# Mutating an antibody Fv against UPF0235 protein J0J09_11950

The target is UPF0235 protein J0J09_11950, from Alphaproteobacteria.

Target sequence: MKPAFELRPGGVRLHIRATPNAGLDRIDGFETRDDGAAVLRVRVSAVPDKGKANAALIALLARTLGVPKSAITLVAGETARFKTLEIAGDPATLADALAHLG

Starting heavy (HC) and light (LC) chains, each numbered sequentially: VH: QVQLVQSGAEVKKPGASVKVSCKASGYTFTSSFIQWVRQAPGQGLEWMGEIVFNSGYTEYTENFKDRVTMTRDTSTSTVYMELSSLRSEDTAVYYCARFAVGDGQIIGLIVWGQGTLVTVSS VL: DIQMTQSPSSLSASVGDRVTITCGASENVVNWLNWYQQKPGKAPKLLIYGANNLLDGVPSRFSGSGSGTDFTLTISSLQPEDFATYYCQNILNNPFTFGQGTKVEIK

Here is the predicted structure of the unmutated complex.
């Protein structure tokens, strides 16, 4: 079973499923995929233009987690709905904030 | 009940500095962005910058970056905005406001301080 | 920086009138646009967030619409307590700029 986020030195690594061109911008909570891997579901209203949808996603997460946008880096899945982010910050503080998103 | 309580009005001379405080009451600032907005007499709202309470990370507008410093004291749930090299055009009411997120959505500036009048005159 | 331009700068209207205020963004802000009301001597009050979401406790005569660069605040039937200045704000990117404001005066 792969968790939706993992502690790293200097931050966390977060796995998400992004839905662009949605009717709203919202973090919908965690889900478990059929293979047992967990992801955080995120909807954004921005169109599927990769730059705009990814920017909206990062902005929503930054405000929700209490970190600057510069703390969040897309490290995998730039053009895919399943994405991996690295979030810089105190790992314990970030993990606590992420745990409250369920 | 969440409130933001700001320090009292100040009168300053040109060239001086002012430090305005903004203290949370009935709420902890954890995971909060606190924004500062000023309003000169008879004028509109001017966004100055923000501070992330937990980390102390700040971003300022270009107009203020060389003169403004925002800090926080986690033990007292207080943020500070210091503006240096004051000019007469800095005469304004200075507001702090908490940027809210709820139910997975971005909301905005719901909770505002009462404002602090800073008057710059010779 | 994203510039926010409101129109009109001021207006006079009678109680019961439909009032429309527009806000234009210099760049696409998607739906990340808020509306505030400010009465003299008081801090601004959030009315609408995310272009069209009415904050709990705000009267239903207020509504917001638009996306991208063109946004509208509508007051369907103006009331005496709606005398105020209204501001839009970009909430997509730093700086989170405000429009210059629209002053609504009751005739």
């Amino acid at each position: 079973m792969k968790p939706a986020f993992e502690l790293r030195p200097g931050g966390v690594r977060l796995h998400i499923r992004a839905t662009p061109n949605a009717g709203l911008d919202r973090i919908d909570g965690f889900e478990t995929r059929d293979d047992g891997a967990a992801v955080l579901r995120v909807r954004v209203s921005a169109v599927p233009d990769k730059g705009k949808a990814n920017a909206a996603l990062i902005a929503l997460l930054a405000r929700t987690l209490g970190v600057p946008k510069s703390a969040i880096t897309l490290v995998a899945g730039e053009t895919a709905r399943f994405k991996t982010l690295e979030i810089a910050g105190d790992p314990a503080t970030l993990a606590d904030a992420l745990a409250h998103l369920g | 009940q969440v409130q933001l309580v700001q320090s009292g009005a100040e009168v300053k001379k040109p060239g001086a500095s002012v430090k305005v405080s903004c203290k949370a009451s009935g709420y902890t600032f954890t995971s909060s962005f606190i924004q500062w907005v000023r309003q000169a007499p008879g004028q509109g709202l001017e966004w100055m910058g923000e501070i992330v309470f937990n980390s102390g990370y700040t971003e300022y507008t270009e107009n203020f970056k060389d003169r403004v410093t925002m800090t926080r004291d986690t033990s007292t749930s207080t943020v500070y905005m210091e503006l240096s090299s004051l000019r007469s055009e800095d005469t304004a009411v200075y507001y702090c406001a908490r940027f809210a997120v709820g139910d997975g959505q971005i909301i905005g500036l719901i909770v505002w301080g009462q404002g602090t009048l800073v008057t710059v005159s010779s | 920086d994203i510039q926010m331009t409101q129109s009109p700068s001021s207006l006079s209207a009678s109680v019961g009138d439909r009032v429309t205020i527009t806000c234009g963004a210099s760049e696409n802000v998607v739906n990340w646009l808020n509306w505030y009301q400010q009465k003299p001597g008081k801090a601004p009050k959030l009315l609408i967030y995310g272009a069209n979401n009415l904050l709990d406790g705000v009267p239903s005569r207020f509504s917001g619409s638009g996306s991208g660069t063109d946004f509208t605040l509508t007051i369907s039937s103006l009331q005496p307590e709606d005398f105020a200045t209204y501001y839009c704000q970009n909430i997509l990117n730093n700086p989170f700029t405000f429009g210059q404001g629209t002053k609504v005066e009751i005739k």

Every structure and binding outcome here comes from prediction, not measurement.

## 1. HC G104L

When HC G104L is introduced, the predicted complex is far weaker. In the starting design, G104 in CDR-H3 makes a backbone-to-backbone hydrogen bond with I27, on a target strand. The leucine variant has no reliable pose. Glycine may be needed because it allows a close approach and backbone angles that other residues resist.

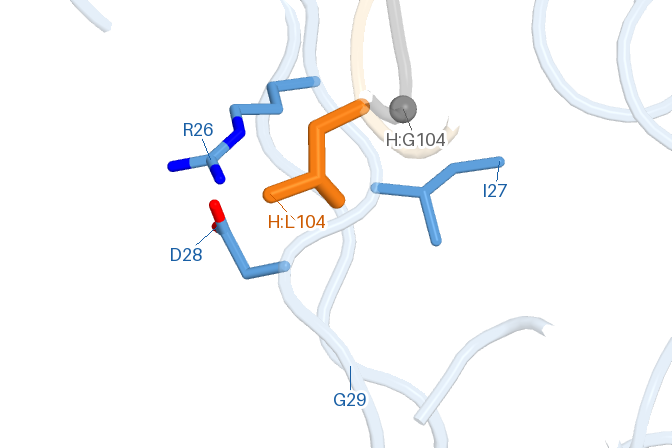
HC G104L laid onto the earlier pose near target R26, I27, D28 and G29, with the old side chain gray, the new one orange and target residues blue. Each close-up shows one of several predicted models, with close polar atoms joined by dashes; the discussion ignores those that don't recur across predictions.

## 2. HC F33Y

With HC F33Y, the binder likely ranks far below the starting design. F33 in CDR-H1 rests against target A62, R63, G66 and V67, where a helix runs into a loop. Tyrosine adds only a hydroxyl, yet the variant cannot be placed with confidence. The site may have little tolerance for extra length or polarity at the ring's tip.

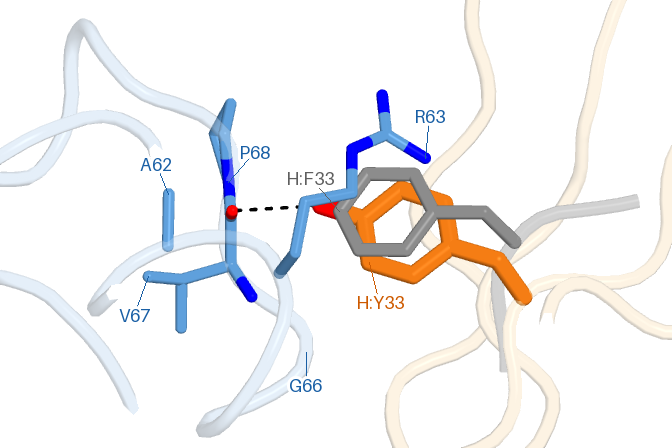
HC F33Y with target A62, R63, G66, V67 and P68.

## 3. HC F33L

Following HC F33L, the antibody is expected to bind much less tightly, and no dependable pose emerges. Leucine keeps the position hydrophobic but replaces a flat ring with a smaller, branched side chain. That suggests shape matters against the end of this target helix, and greasiness alone is not enough.

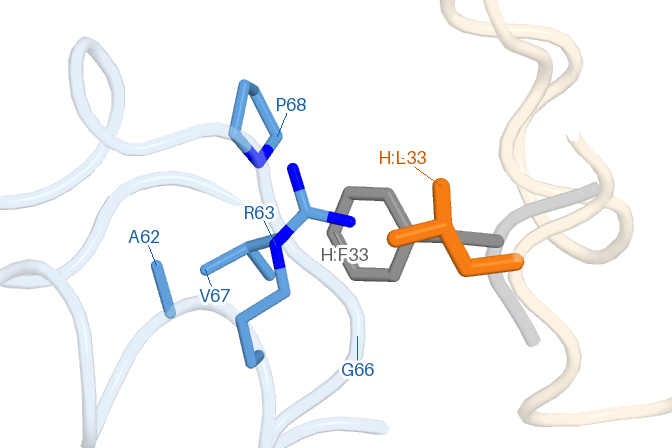
HC F33L laid onto the earlier pose, with target A62, R63, G66, V67 and P68.

## 4. HC S31F, F33Y and G104W

Predicted binding drops sharply with HC S31F, F33Y and G104W. S31 in CDR-H1 only grazes target L65 and G66, and the new contacts are unknown because the pose is uncertain. F33Y is already costly alone, and tryptophan puts even more bulk than leucine beside target I27, so S31F cannot be judged separately.

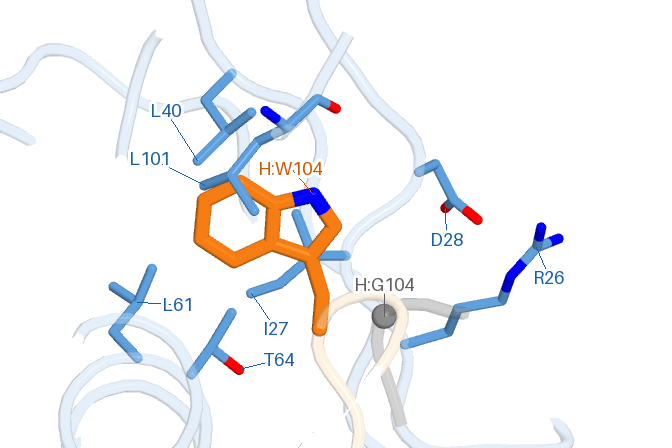
HC G104W laid onto the earlier pose, with target R26, I27, D28, L40, L61, T64 and L101.

## 5. HC F33I, LC N31M and LC N93R

The computed change for HC F33I, LC N31M and LC N93R is a large decrease in binding, with no trustworthy pose. LC N31 in CDR-L1 normally hydrogen-bonds to target D25 and S45, a role methionine cannot fill. LC N93 in CDR-L3 bonds to target K69, which an arginine could repel. HC position 33 also loses its ring, so any of these could be responsible.

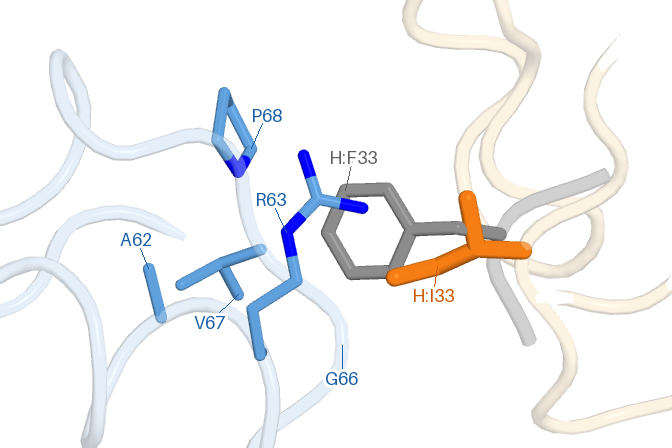
HC F33I laid onto the earlier pose, with target A62, R63, G66, V67 and P68.

## 6. HC G104Y

When HC G104Y is introduced, the modelled complex is much weaker and its geometry unreliable. Tyrosine now joins leucine as a costly single replacement. Since glycine reaches target I27 through its backbone, a large side chain probably obstructs that pairing, whether aliphatic or aromatic.

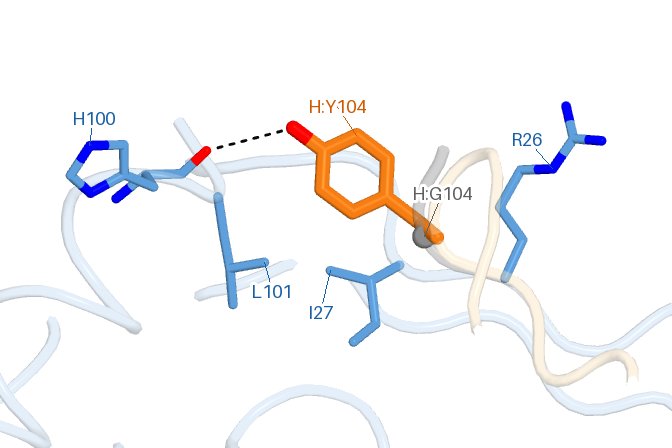
HC G104Y with target R26, I27, H100 and L101.

## 7. HC Q35Y, F99Q and D103W

With HC Q35Y, F99Q and D103W, the binder likely falls far below the starting design. Q35 in CDR-H1 brushes target R63, while F99 in CDR-H3 lies against it. D103 holds target R26 through a salt bridge and a backbone hydrogen bond. The mutations disturb the surroundings of both arginines at once, and without a credible pose their effects cannot be separated.

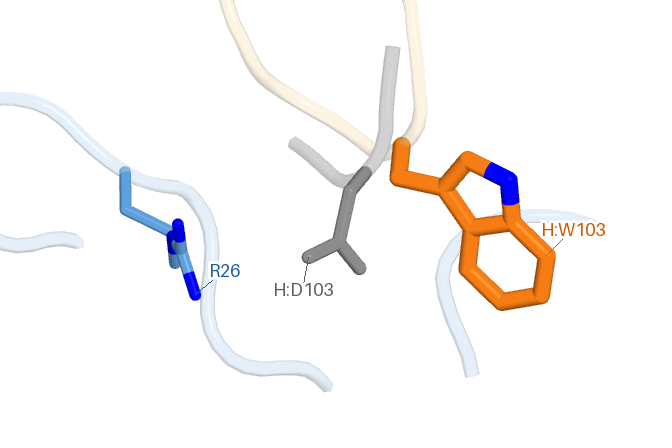
HC D103W with target R26.

## 8. HC N54R, HC I106V and LC N53S

Following HC N54R, HC I106V and LC N53S, the antibody is predicted to bind more tightly. In CDR-H2, the longer R54 settles against target T93, a helix residue that asparagine hardly reached. In CDR-H3, V106 keeps isoleucine's contacts with target L60 and R63. LC position 53 in CDR-L2 has no lasting contact either way.

The added reach toward T93 is a plausible explanation, but no mutation is isolated. All three carry forward in the best design so far.

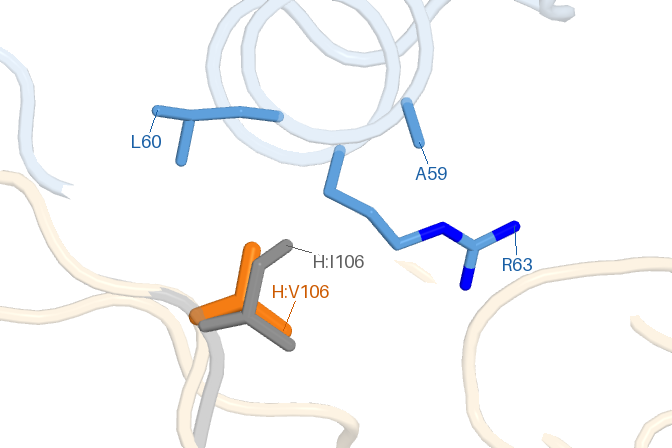
HC I106V with target A59, L60 and R63.

## 9. HC D103W

Predicted binding falls steeply with HC D103W alone, and the pose becomes uncertain. Tryptophan cannot replace aspartate's salt bridge to target R26, and its bulk may also disturb the neighbouring HC G104. This mutation could be enough to account for variant 7.

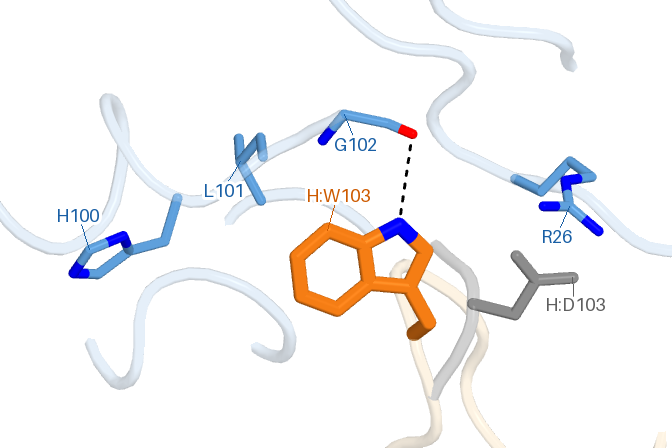
HC D103W with target R26, H100, L101 and G102.

## 10. LC V30L

The computed effect of LC V30L is an increase in binding. In the best design so far, this CDR-L1 valine touches target A46. Leucine instead lies against K52 and A56 on a target helix. Its extra length probably lets it cover the alanine and the nonpolar stem of the lysine. This mutation is kept, making a new best design so far.

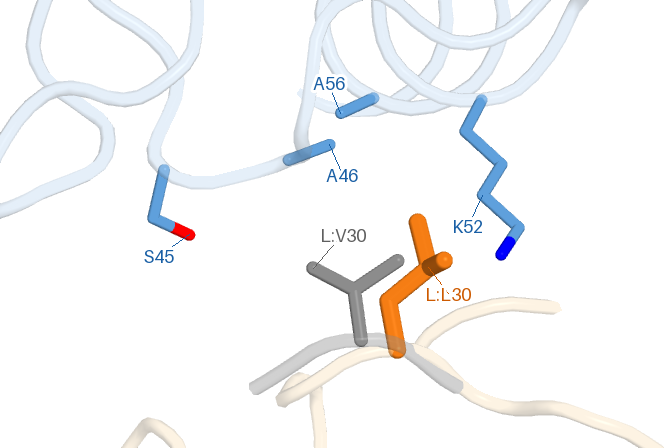
LC V30L with target S45, A46, K52 and A56.

## 11. HC F33S, S55K and Q105N

When HC F33S, S55K and Q105N are introduced, the predicted complex is far weaker and has no convincing pose. Serine removes the ring that covers target R63 and G66. Asparagine shortens a CDR-H3 side chain that leans on target R26, while S55 in CDR-H2 has no regular contact to lose. Earlier results make F33S the leading suspect, though it is not tested alone.

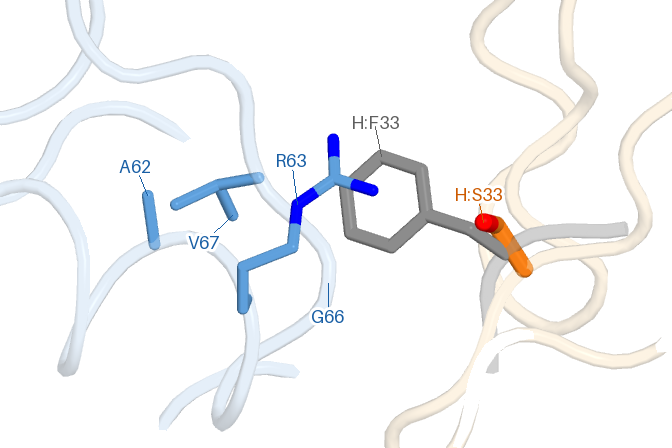
HC F33S laid onto the earlier pose, with target A62, R63, G66 and V67.

## 12. HC V52I, R54N and V106I

With HC V52I, R54N and V106I, the binder likely ranks alongside the best design so far, which stays unchanged. In CDR-H2, I52 shifts contact from target G66 to V67 and P68. N54 loses target T93, and I106 still meets L60 and R63.

The light chain adjusts too. LC N31 trades its hydrogen bonds to target D25 and S45 for one to the G23 backbone, LC N28 gains a backbone bond to K52, and LC F96 leaves R63. Gains and losses may cancel. Since two mutations from variant 8 are reversed here, neither appears indispensable.

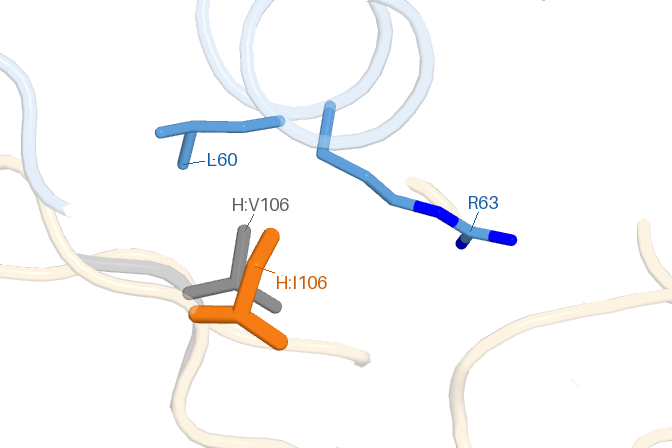
HC V106I with target L60 and R63.

## 13. HC Y57F, HC F99P and LC F96Y

Following HC Y57F, HC F99P and LC F96Y, the antibody is expected to bind far less tightly. HC F57 in CDR-H2 still touches target P68, and LC Y96 in CDR-L3 stays against R63 while adding a hydrogen bond to it. However, HC P99 loses contact with R63, and LC N31 loses its bond to D25. Proline is a plausible cause, since it removes an aromatic ring and constrains the base of CDR-H3, but its effect is not isolated.

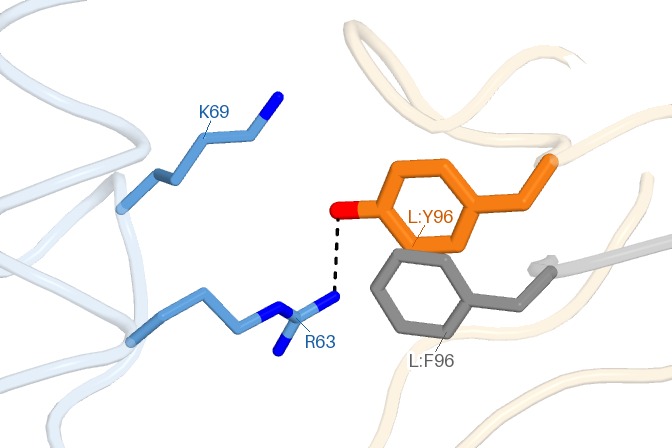
LC F96Y with target R63 and K69.

## 14. LC L92Y

Predicted binding stays about level with LC L92Y. This CDR-L3 position hydrogen-bonds to target K69 through its backbone, so the bond survives the swap. Tyrosine also reaches A59 on the target helix, but the extra contact brings no clear benefit, and leucine stays.

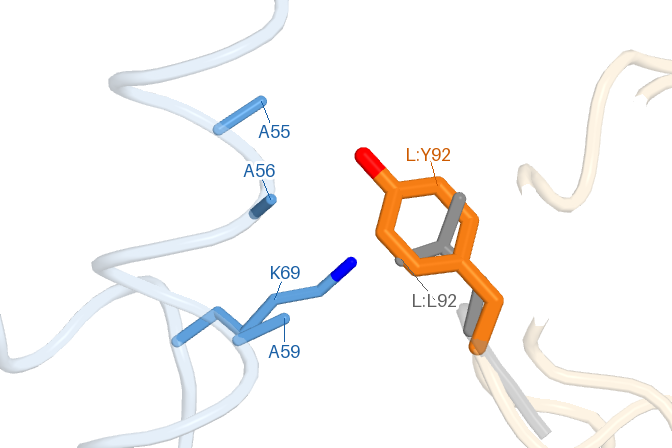
LC L92Y with target A55, A56, A59 and K69.

## 15. HC F33L, Y57Q and D103G

The computed change for HC F33L, Y57Q and D103G is a decrease in binding. L33 keeps target R63 but loses G66, and Q57 remains against P68. G103 gives up both the salt bridge and the backbone bond to R26, leaving only a faint contact. These losses fit the decline, though the contacts do not explain why it is milder than with F33L alone in the starting design.

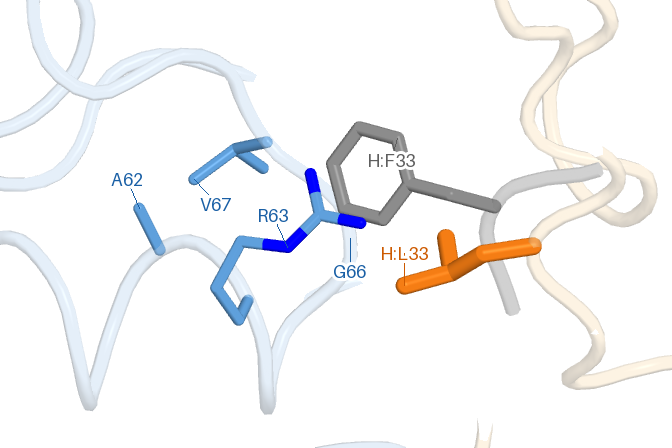
HC F33L with target A62, R63, G66 and V67.

## 16. HC A100E

When HC A100E is introduced, the modelled complex is about as tight as before. Although the position is in CDR-H3, neither alanine nor glutamate makes a persistent target contact. The new charge seems to have no partner, and the mutation is not kept.

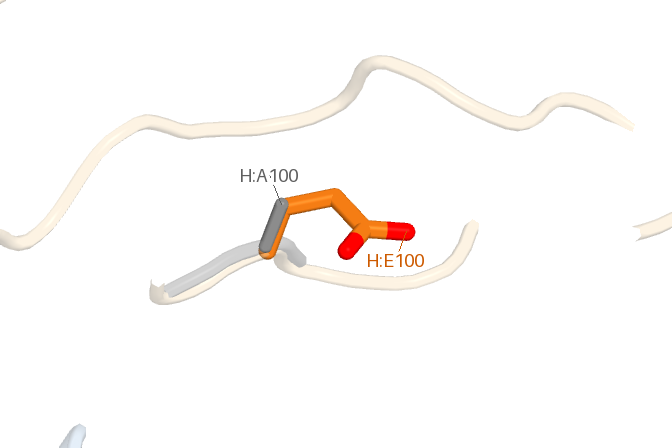
HC A100E, with no target residue near enough to be drawn.

## 17. HC F33Y, HC R54S and LC L30E

With HC F33Y, HC R54S and LC L30E, the binder likely ranks far below the best design so far. This time Y33 can be placed, lying against target R63 and G66 and hydrogen-bonding to the V67 backbone. The hydroxyl can therefore find a partner, and its earlier cost is probably subtler than a simple clash.

Meanwhile, HC S54 loses target T93, and LC E30 only skims A46, K52 and A56. Glutamate seems a poor substitute for leucine even near a lysine, though the drop belongs to all three mutations together.

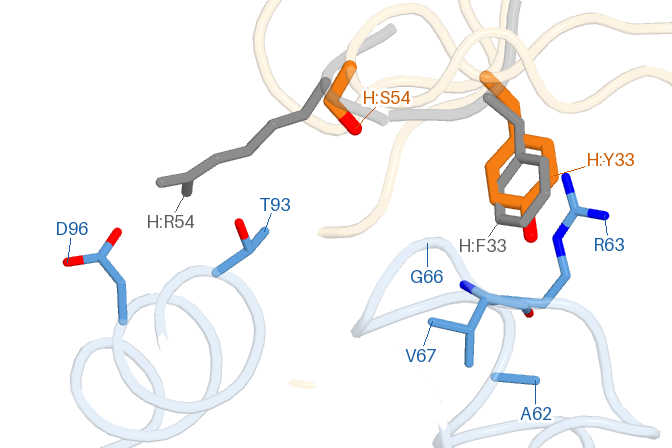
HC F33Y and R54S with target A62, R63, G66, V67, T93 and D96.

## 18. HC Y57W

Following HC Y57W, the antibody is predicted to bind about as tightly as the best design so far. Both rings rest on P68 in a target loop. Aromatic faces generally suit proline, but the larger ring finds no additional partner, and tyrosine stays.

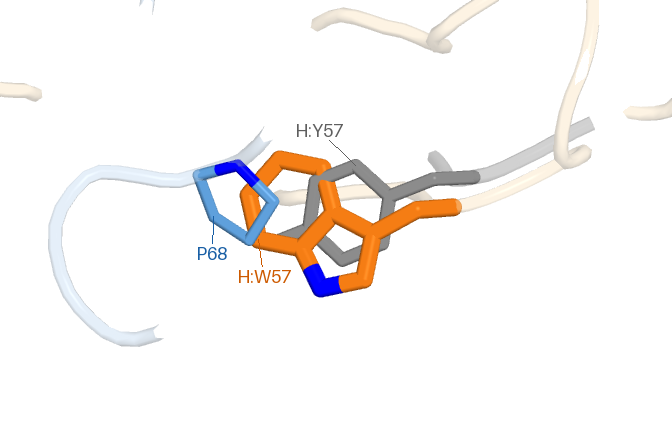
HC Y57W with target P68.

## The final design

The best design overall is variant 10, which carries HC N54R, HC I106V, LC V30L and LC N53S. It is predicted to bind far better than the starting design, with a confidently modelled interface.

Final sequences: VH: QVQLVQSGAEVKKPGASVKVSCKASGYTFTSSFIQWVRQAPGQGLEWMGEIVFRSGYTEYTENFKDRVTMTRDTSTSTVYMELSSLRSEDTAVYYCARFAVGDGQVIGLIVWGQGTLVTVSS VL: DIQMTQSPSSLSASVGDRVTITCGASENVLNWLNWYQQKPGKAPKLLIYGANSLLDGVPSRFSGSGSGTDFTLTISSLQPEDFATYYCQNILNNPFTFGQGTKVEIK

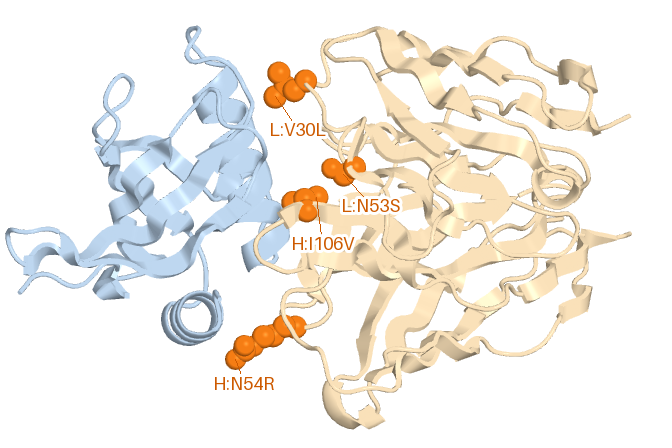
The final complex, with the target pale blue, the binder pale orange and the side chains that differ from the start shown as orange spheres.

## What this target wants from a binder

The predictions favor surrounding target R63 with an acid and nonpolar side chains. HC E50 supplies the salt bridge, while HC F33, F99, V101 and V106 and LC F96 enclose the arginine. Phenylalanine is the preferred residue at HC 33, as every variant replacing it has weaker predicted binding.

At the target strand, they favor aspartate at HC 103 for R26, with HC Q105 alongside, and glycine at HC 104 for backbone pairing with I27. On the light chain, leucine at position 30, against target K52 and A56, is the only improvement traced to a single mutation. The final model also has LC W32 against target D25, A59 and L60, LC N31 bonding to D25 and S45, and LC N93 and the L92 backbone bonding to K69.

There appears to be more freedom at HC 57, HC 100 and LC 92, and either valine or isoleucine can serve at HC 106. The predictions argue against bulk at HC 103 or 104 and, less directly, against losing the ring at HC 99 or putting an acid at LC 30. They also caution against trading an established contact for a new hydrogen bond elsewhere, since variants 13 and 17 each gain one and still fall far behind.